# Reshaping a nanobody against a RelE/ParE family toxin

The starting design is a 122-residue nanobody that sits against a type II toxin-antitoxin system toxin of the RelE/ParE family, using its CDR3 loop, part of CDR2 and a patch of framework. Every structure and outcome here is computed, and none has been confirmed by experiment.

The target sequence: MLQIVFNKISAAEVSSIPTLEQLDLLGDFQVSESTLQTLDDARFGKMEKDGKILYRYVAKDYRIYFEVIEGKVIVHRVLHANSLNDFLFRTNISPTAGEDEILSQSKHFWKLIDEGKNASKA

The starting nanobody: QVQLQESGGGLVQAGGSLRLSCAASGNIGSNNIMGWYRQAPGKEREFVASISTNGRTYYADSVKGRFTISRDNAKNTVYLQMNSLKPEDTAVYYCAVFILNPDTGIILAIYWGQGTQVTVSS

In silico complex, binder last:
């Protein structure tokens, strides 16, 4: 399994969760190279911007957005599903589109990801 | 680099006991949480128990009163004493280390072990 690393923003987002819930959610979050190559686990999703890959993991009511850099999982954001509702309601995308497809077309969503990506070490 | 080495898994009869060990090599800092997770076939990985460097413990409800977590900070080793084992305890048991910021206690990184099989026969 790959090492998982948080930054200042994503670590703060996790810290807002009660300790037992953090341990439960983060215990379920595991990443292997084979999982990312196959994406057979429906909890994982993949999006692309500017030739770089963004991954998503569904952890109950949370979404974990990360990249893989030098064999490490770098977590950019840990967002509650409710915080994503504004992006889902503001797009004019088909109601059959998946969450990832809807979000991938939102400039505001990518701004949130970039803020996490550019965050200093925690 | 942190590496986790689990030991002590095996086959045991219901009502029996096992003691799991996990040693962390490398720098895990002076503030961390070591813990155990388990995954049965066809199920999600679930939290079992954790212990911080200051000795604070957490247990899943399913193991309270039967399992005891302890650690040796000088050896960076966590132990899980498993008593009154049931067939439902059959799983792969994974060691985890959560690296904490020493000032804020926020989780900075997660390391996973490879797992050890525990099989409880009826």
């Amino acid at each position: 399994m790959l090492q998982i690393v948080f930054n200042k923003i994503s670590a703060a987002e996790v810290s807002s969760i009660p300790t037992l819930e953090q341990l439960d959610l983060l215990g379920d979050f595991q990443v292997s190279e084979s999982t990312l190559q196959t994406l057979d686990d429906a909890r994982f999703g993949k999006m692309e911007k500017d030739g770089k890959i963004l991954y998503r993991y569904v952890a109950k009511d949370y979404r974990i957005y990360f990249e893989v850099i030098e064999g490490k999982v770098i977590v950019h954001r840990v967002l509650h599903a409710n915080s994503l509702n504004d992006f889902l309601f503001r797009t004019n995308i088909s109601p059959t589109a998946g969450e990832d497809e809807i979000l991938s077309q939102s400039k505001h969503f990518w701004k949130l990801i970039d803020e996490g990506k550019n965050a200093s070490k925690a | 680099q942190v590496q986790l080495q689990e030991s002590g898994g095996g086959l045991v009869q219901a009502g029996g006991s096992l003691r799991l060990s996990c040693a962390a090599s490398g720098n895990i800092g002076s503030n961390n949480i070591m813990g155990w997770y388990r995954q049965a076939p066809g199920k999600e990985r679930e939290f079992v128990a954790s212990i911080s460097t200051n000795g604070r413990t957490y247990y899943a409800d399913s193991v309270k009163g039967r399992f005891t977590i302890s650690r040796d900070n000088a050896k960076n080793t966590v132990y899980l004493q498993m008593n009154s084992l049931k067939p439902e305890d059959t799983a792969v048991y994974y060691c985890a280390v959560f690296i904490l910021n020493p000032d804020t206690g926020i989780i900075l990184a997660i390391y996973w072990g490879q797992g050890t099989q525990v099989t409880v026969s009826s």

Residues are numbered sequentially along each chain, without an antibody numbering scheme. CDR3 runs beside the target's N-terminal segment, where the backbones of binder L108 and I110 hydrogen-bond to those of target F6 and I4. The binder's Y37, F47, Y58 and F98 lie against a helical surface that includes target T19, L20, L23 and L26. Each mutant is compared with the parent sequence, meaning the best design up to that point.

## CDR3 and the target's N-terminal region

What does A109K do to binding strength? Predicted binding weakens. The binder's alanine only grazes target I4 and F6, and the lysine mutant has no reliable modelled pose. A long, charged side chain may be hard to fit where the two backbones run so close.

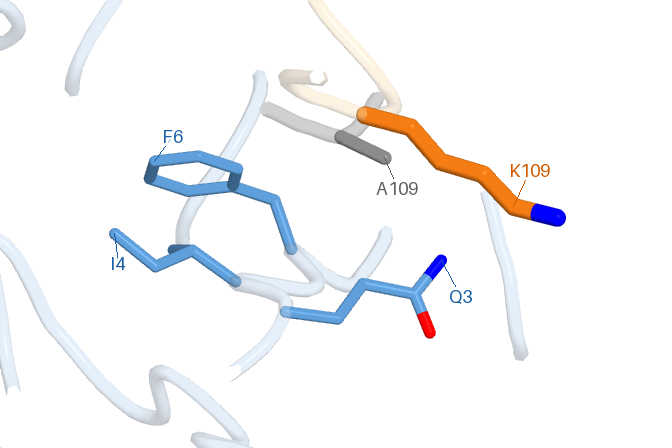
A109K beside target Q3, I4 and F6, with the old side chain in gray, the new one in orange and target residues in blue. These views use one predicted model apiece and draw its polar contacts as dashes; the text counts only contacts that most of the models share.

In which direction does binding move with I106G, A109V and I110L together? Upward, in the prediction, and this mutant becomes the parent sequence. G106 largely gives up the contact with target A11 and S15, while its neighbor I107 gains target A11 and V14. V109 rests against target Q3, and L110 keeps the backbone bond to target I4 but loses F6 and L26. Trimming position 106 may let I107 settle in, though no single change can take the credit.

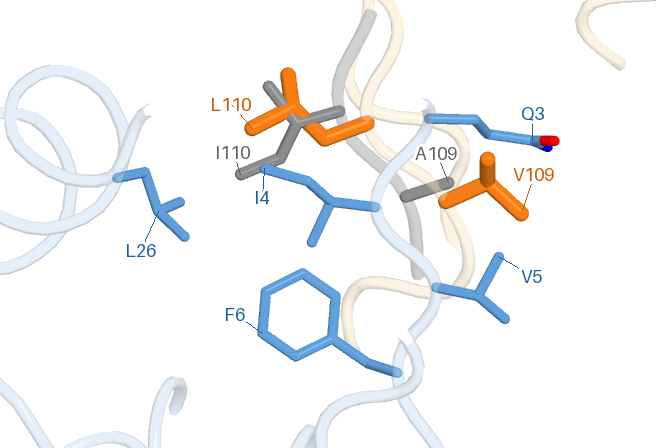
I110L and A109V with target Q3, I4, V5, F6 and L26.

Suppose the parent sequence acquires R56S, T57I and L108E: where would binding go? Probably nowhere, as the prediction stays about level, and the changes are dropped. CDR2 positions 56 and 57 have no lasting target contact before or after. E108 keeps the backbone bond to target F6 and adds contact with target A122, while binder I107 loses target A11.

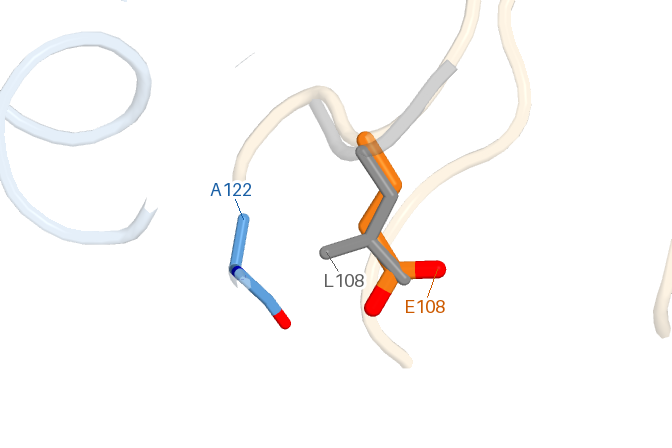
L108E with target A122.

Would L108F and Y111R be worth keeping? No, predicted binding falls sharply. In the parent sequence, Y111 both leans on and hydrogen-bonds to target Q3, and L108 pairs with the backbone of target F6. The mutant cannot be placed with confidence, so the cause could be the added bulk at 108, the exchange of a ring for a charge at 111, or both.

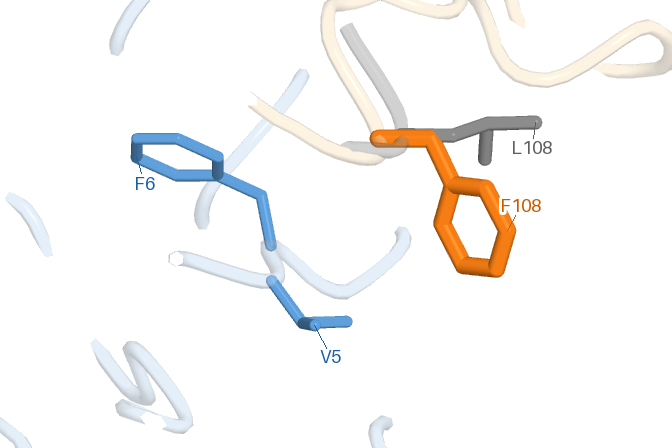
L108F with target V5 and F6.

How do S50I, G106L and I107E affect binding strength? It drops steeply in the model, and no dependable pose emerges. The parent's I107 nestles among target F6, A11, V14 and L26, a nonpolar patch that offers a carboxylate little in return for shedding water. That is a plausible cause, but the mutant also adds bulk at 50, near target L23, and at 106, near target A11 and S15.

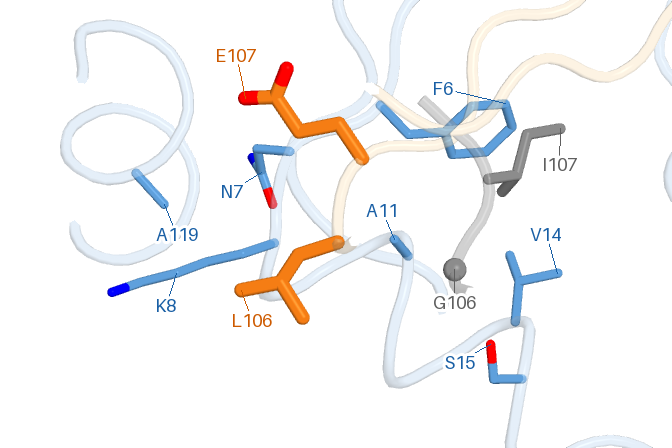
I107E and G106L overlaid on the parent's pose, with target residues including F6, A11, V14 and S15.

Which way does L108E alone shift binding? Neither way to speak of, by prediction, so leucine stays. Glutamate again preserves the hydrogen bond to target F6 and touches target A122. That bond belongs to the main chain, which probably explains why such different side chains serve equally well.

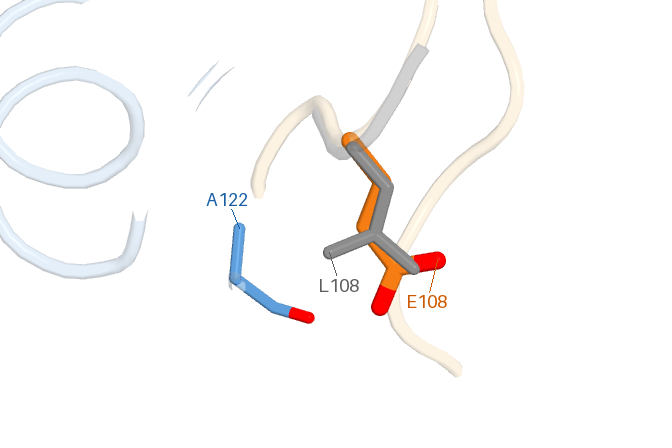
The single change L108E near target A122.

If the parent sequence took on V109L, what would happen to binding? It would most likely decline, according to the model. Leucine keeps the contact with target Q3 and adds V5, and binder N101 and L108 pick up target A122. These gains do not explain the decline, but together with the lysine result it suggests that position 109 prefers a compact side chain.

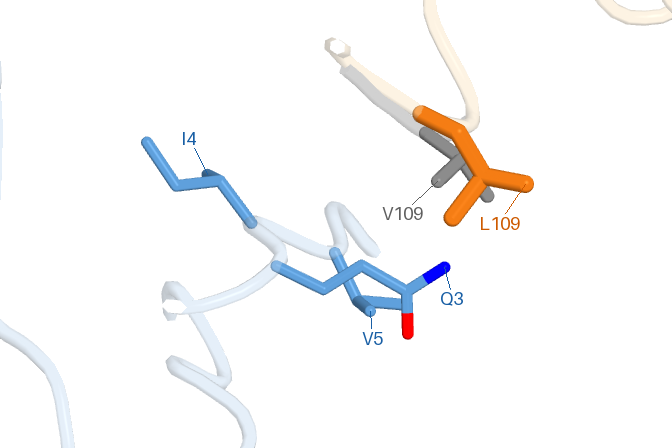
V109L with target Q3, I4 and V5.

## CDR2, CDR3 and the target's helices

Is Y58K a change to keep? No, computed binding is far weaker. The CDR2 tyrosine lies across target T19, L20 and L23, and with lysine there the model finds no convincing pose. A flexible, charged chain is probably a poor substitute for a broad ring on this mostly nonpolar surface.

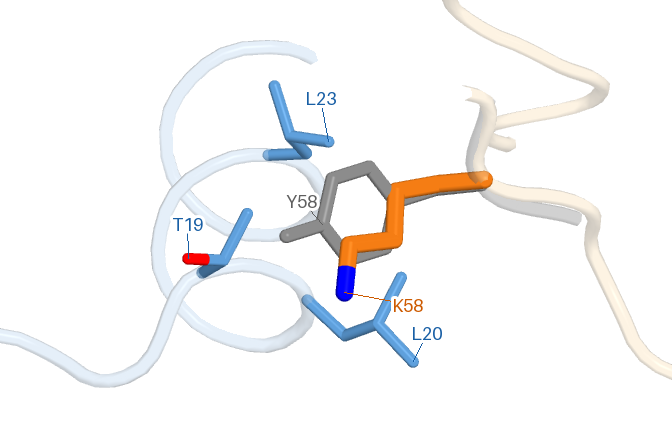
Y58K with target T19, L20 and L23.

What is the impact of I107L with V109T? Predicted binding strengthens, and both enter the parent sequence. L107 holds target F6 and L26 but lets go of A11 and V14. Threonine is about the size of valine but carries a hydroxyl, and T109 hydrogen-bonds to target Q3 and the backbone of I4. Binder L110 loses its own backbone bond to I4, and binder R45 loses target Q30. The new bonds from T109 may outweigh these losses, though the two changes are not separated here.

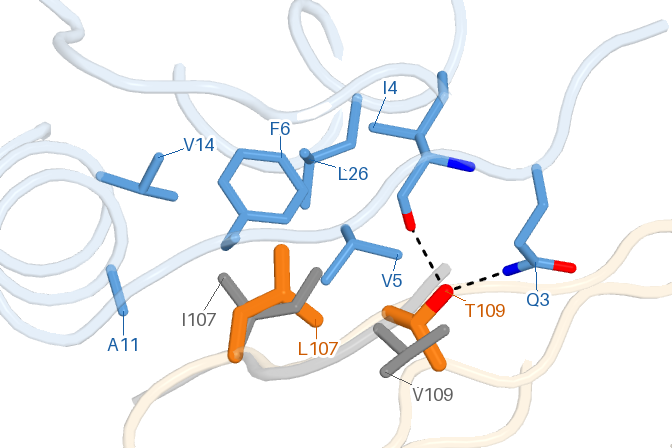
I107L and V109T with target Q3, I4, V5, F6, A11, V14 and L26.

Do Y58F and L107R move binding up or down? Far down, in the prediction, with no trustworthy pose. Phenylalanine removes the hydroxyl from the ring covering target T19, L20 and L23, while arginine brings a charge to the position facing target F6 and L26. The charge looks the more disruptive, but this pair cannot show whether the hydroxyl is dispensable.

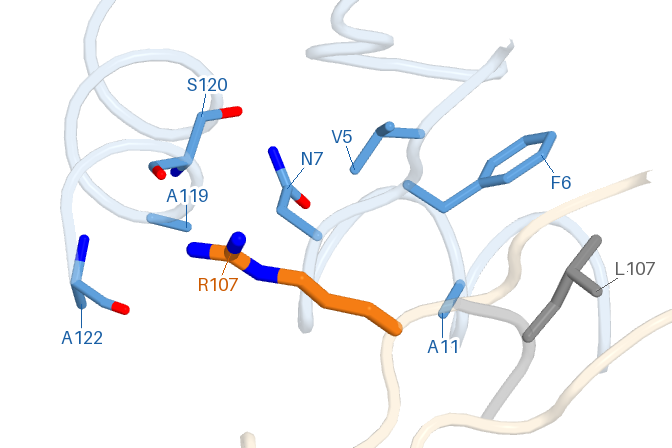
L107R overlaid on the parent's pose, with target residues including V5, F6, N7 and A11.

Where would binding head if the parent sequence gained S52F? Upward, the model says, and the change is carried forward. The CDR2 serine has no consistent target contact, and phenylalanine only brushes target T19. Meanwhile binder S50 closes in on target L23, and binder L110 loses its packing against target I4. With so little direct contact, the benefit may come from how the ring settles CDR2 against the helix.

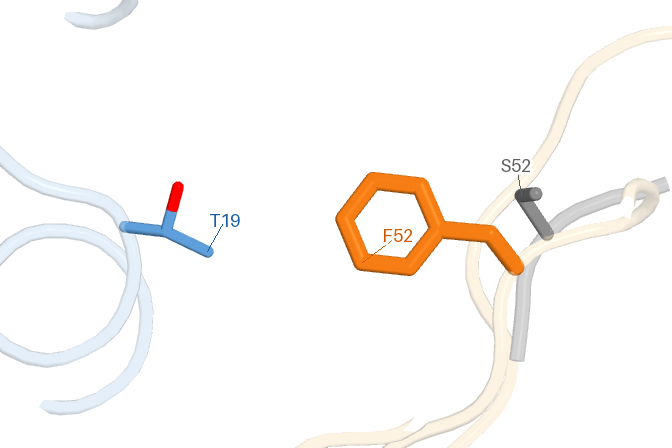
S52F with target T19.

Are F98I, L107E and L108M worth adopting? No, modelled binding declines. The smaller I98 keeps target L26 but loses L23. E107 leaves target F6 and L26 for V5 and N7, and M108 takes up F6, A11 and V14. Binder T109 also loses its hydrogen bonds to target Q3 and I4. The loop seems to rearrange so that methionine covers the nonpolar patch in place of the charge, although any of the three changes could contribute to the decline.

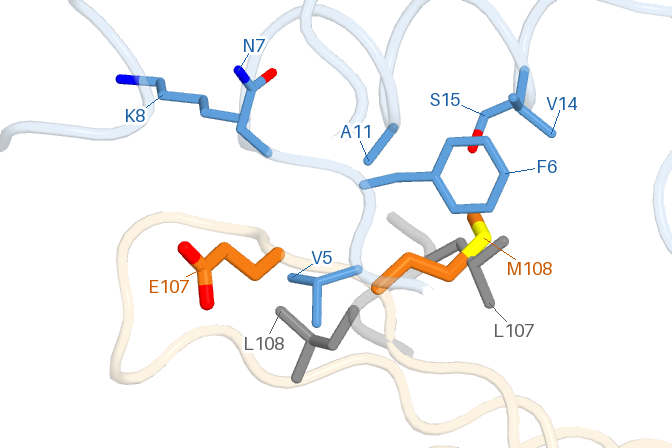
L108M and L107E with target residues including V5, F6, N7, A11 and V14.

How does Y58H alter binding strength? It is predicted to weaken greatly. Histidine still meets target T19 and L20 but no longer reaches L23, and renewed contacts from binder R45 to target Q30 and from binder L110 to target I4 do not compensate. Taken with the lysine mutant, this suggests that the site needs a large, mostly nonpolar ring.

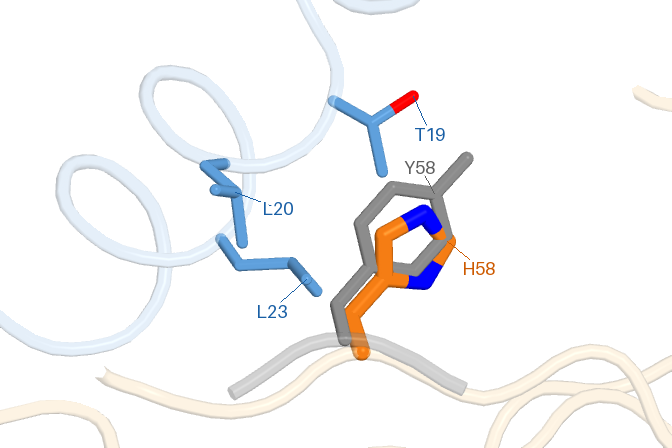
Y58H with target T19, L20 and L23.

In which direction does L107I take binding? Upward, by prediction, so isoleucine returns to the parent sequence. Leucine touches target F6 and L26, whereas isoleucine also reaches A11 and V14. The two are isomers, so branching closer to the backbone seems to fit this patch better. It also suggests that the earlier gain from I107L with V109T came from the threonine.

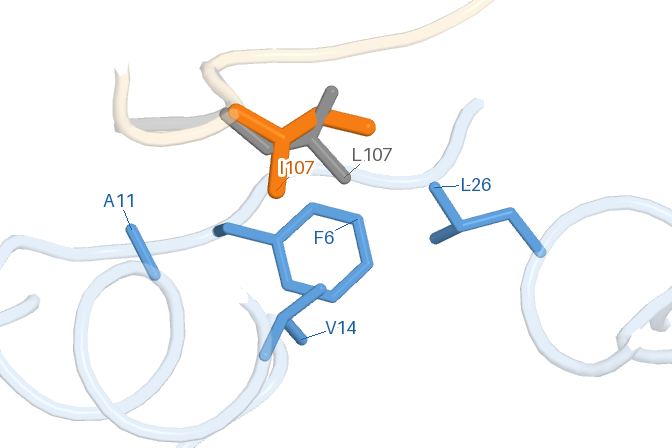
L107I with target F6, A11, V14 and L26.

## Around CDR3 and the neighboring CDR2

Were the parent sequence to acquire L110Y, would binding move? Probably not, since the prediction is about even, and leucine remains. L110 now contributes a backbone hydrogen bond to target Q3. Tyrosine instead lies against target I4, F6 and L26 and hydrogen-bonds to the backbone of F29, while binder F98 loses target L23. The gains and losses may cancel.

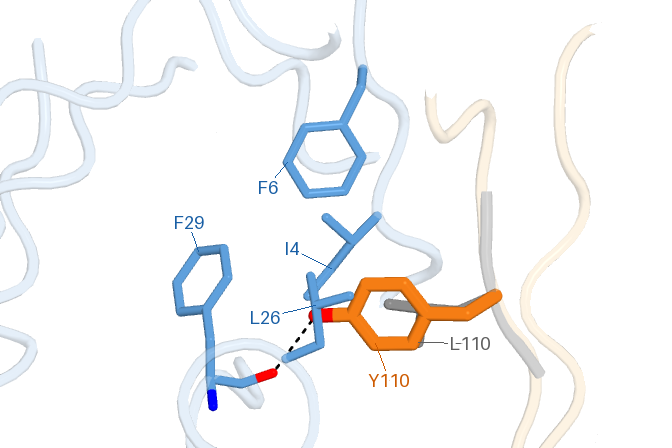
L110Y with target I4, F6, L26 and F29.

Would L110Q earn a place? Not especially, as computed binding hardly changes, and it is set aside. Glutamine trades the backbone bond to target Q3 for contact with I4. Binder W112 gains target Q30, and binder F98 again loses target L23. With leucine, tyrosine and glutamine performing alike, position 110 appears fairly tolerant.

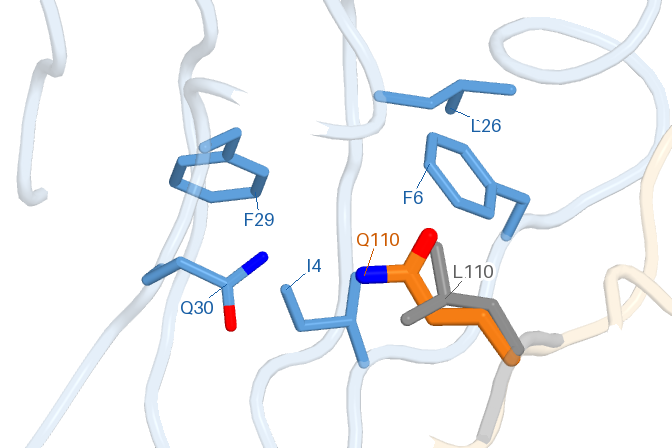
L110Q with target I4, F6, L26, F29 and Q30.

What effect do G105A and L110W have on binding strength? Predicted binding is much weaker. Alanine, like glycine, only skims target S15. Tryptophan presses against target I4, F6, L26 and F29, but binder I107 loses target F6, and binder S50 and Y58 both lose target L23. The large ring may push its neighbors off their sites, though the loop could also need glycine's flexibility at 105.

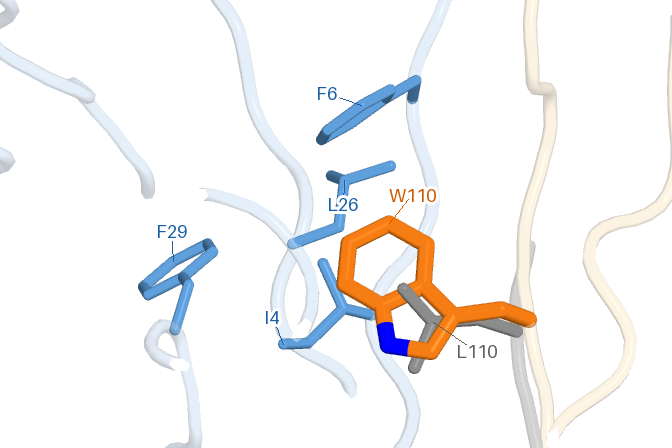
L110W with target I4, F6, L26 and F29.

Which way does binding go with S50N, G106S and L108E? Sharply downward in the model, and the nanobody shifts on the target. N50 still touches target L23, S106 gains a hydrogen bond to target S15, and E108 keeps the backbone bond to target F6. However, binder E44 loses a salt bridge to target R43, binder F47 loses target L23, and binder I107 loses target A11. L108E alone made little difference in an earlier parent, so the larger side chains at 50 and 106 are the likelier causes.

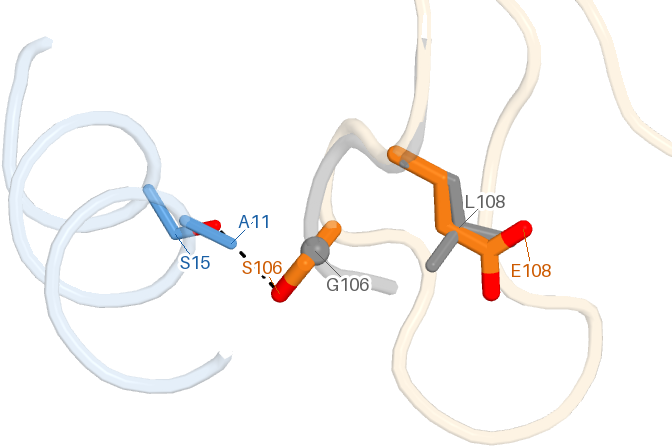
L108E and G106S with target A11 and S15.

## What this target wants from a binder

The best design is the parent sequence left after L107I. It differs from the start by S52F, I106G, A109T and I110L, has a confidently modelled interface, and is predicted to bind far better.

Its sequence: QVQLQESGGGLVQAGGSLRLSCAASGNIGSNNIMGWYRQAPGKEREFVASIFTNGRTYYADSVKGRFTISRDNAKNTVYLQMNSLKPEDTAVYYCAVFILNPDTGGILTLYWGQGTQVTVSS

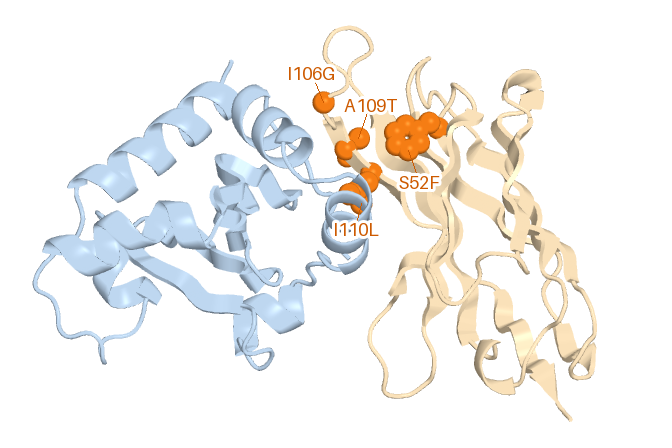
The whole final complex, with the target in pale blue, the binder in pale orange and the side chains that differ from the start as orange spheres.

The predictions favor nonpolar cover in two places. On the target's F6, A11, V14 and L26, they prefer isoleucine at binder position 107. On the target's T19, L20 and L23, they prefer tyrosine at 58, with binder I33, F47, S50 and F98 also gathered around L23 and phenylalanine helping at 52. From the framework, Y37 hydrogen-bonds to the backbone of target L23, and E44 pairs with target R43.

Along the target's N-terminal segment, the predictions favor hydrogen bonds: the main chain of binder 108 to target F6, and a compact threonine at 109 to target Q3 and I4, with binder Y111 resting on Q3. Position 108 accepts leucine or glutamate, and 110 accepts leucine, tyrosine or glutamine, without a clear gain from switching.

They argue against lysine or histidine at 58 and long side chains at 109. Charge at 107, tryptophan at 110 and larger residues in place of S50, G105 or G106 also look risky, though these appear only alongside other changes. Extra contacts are a poor guide by themselves, since several mutants add some and still lose predicted binding.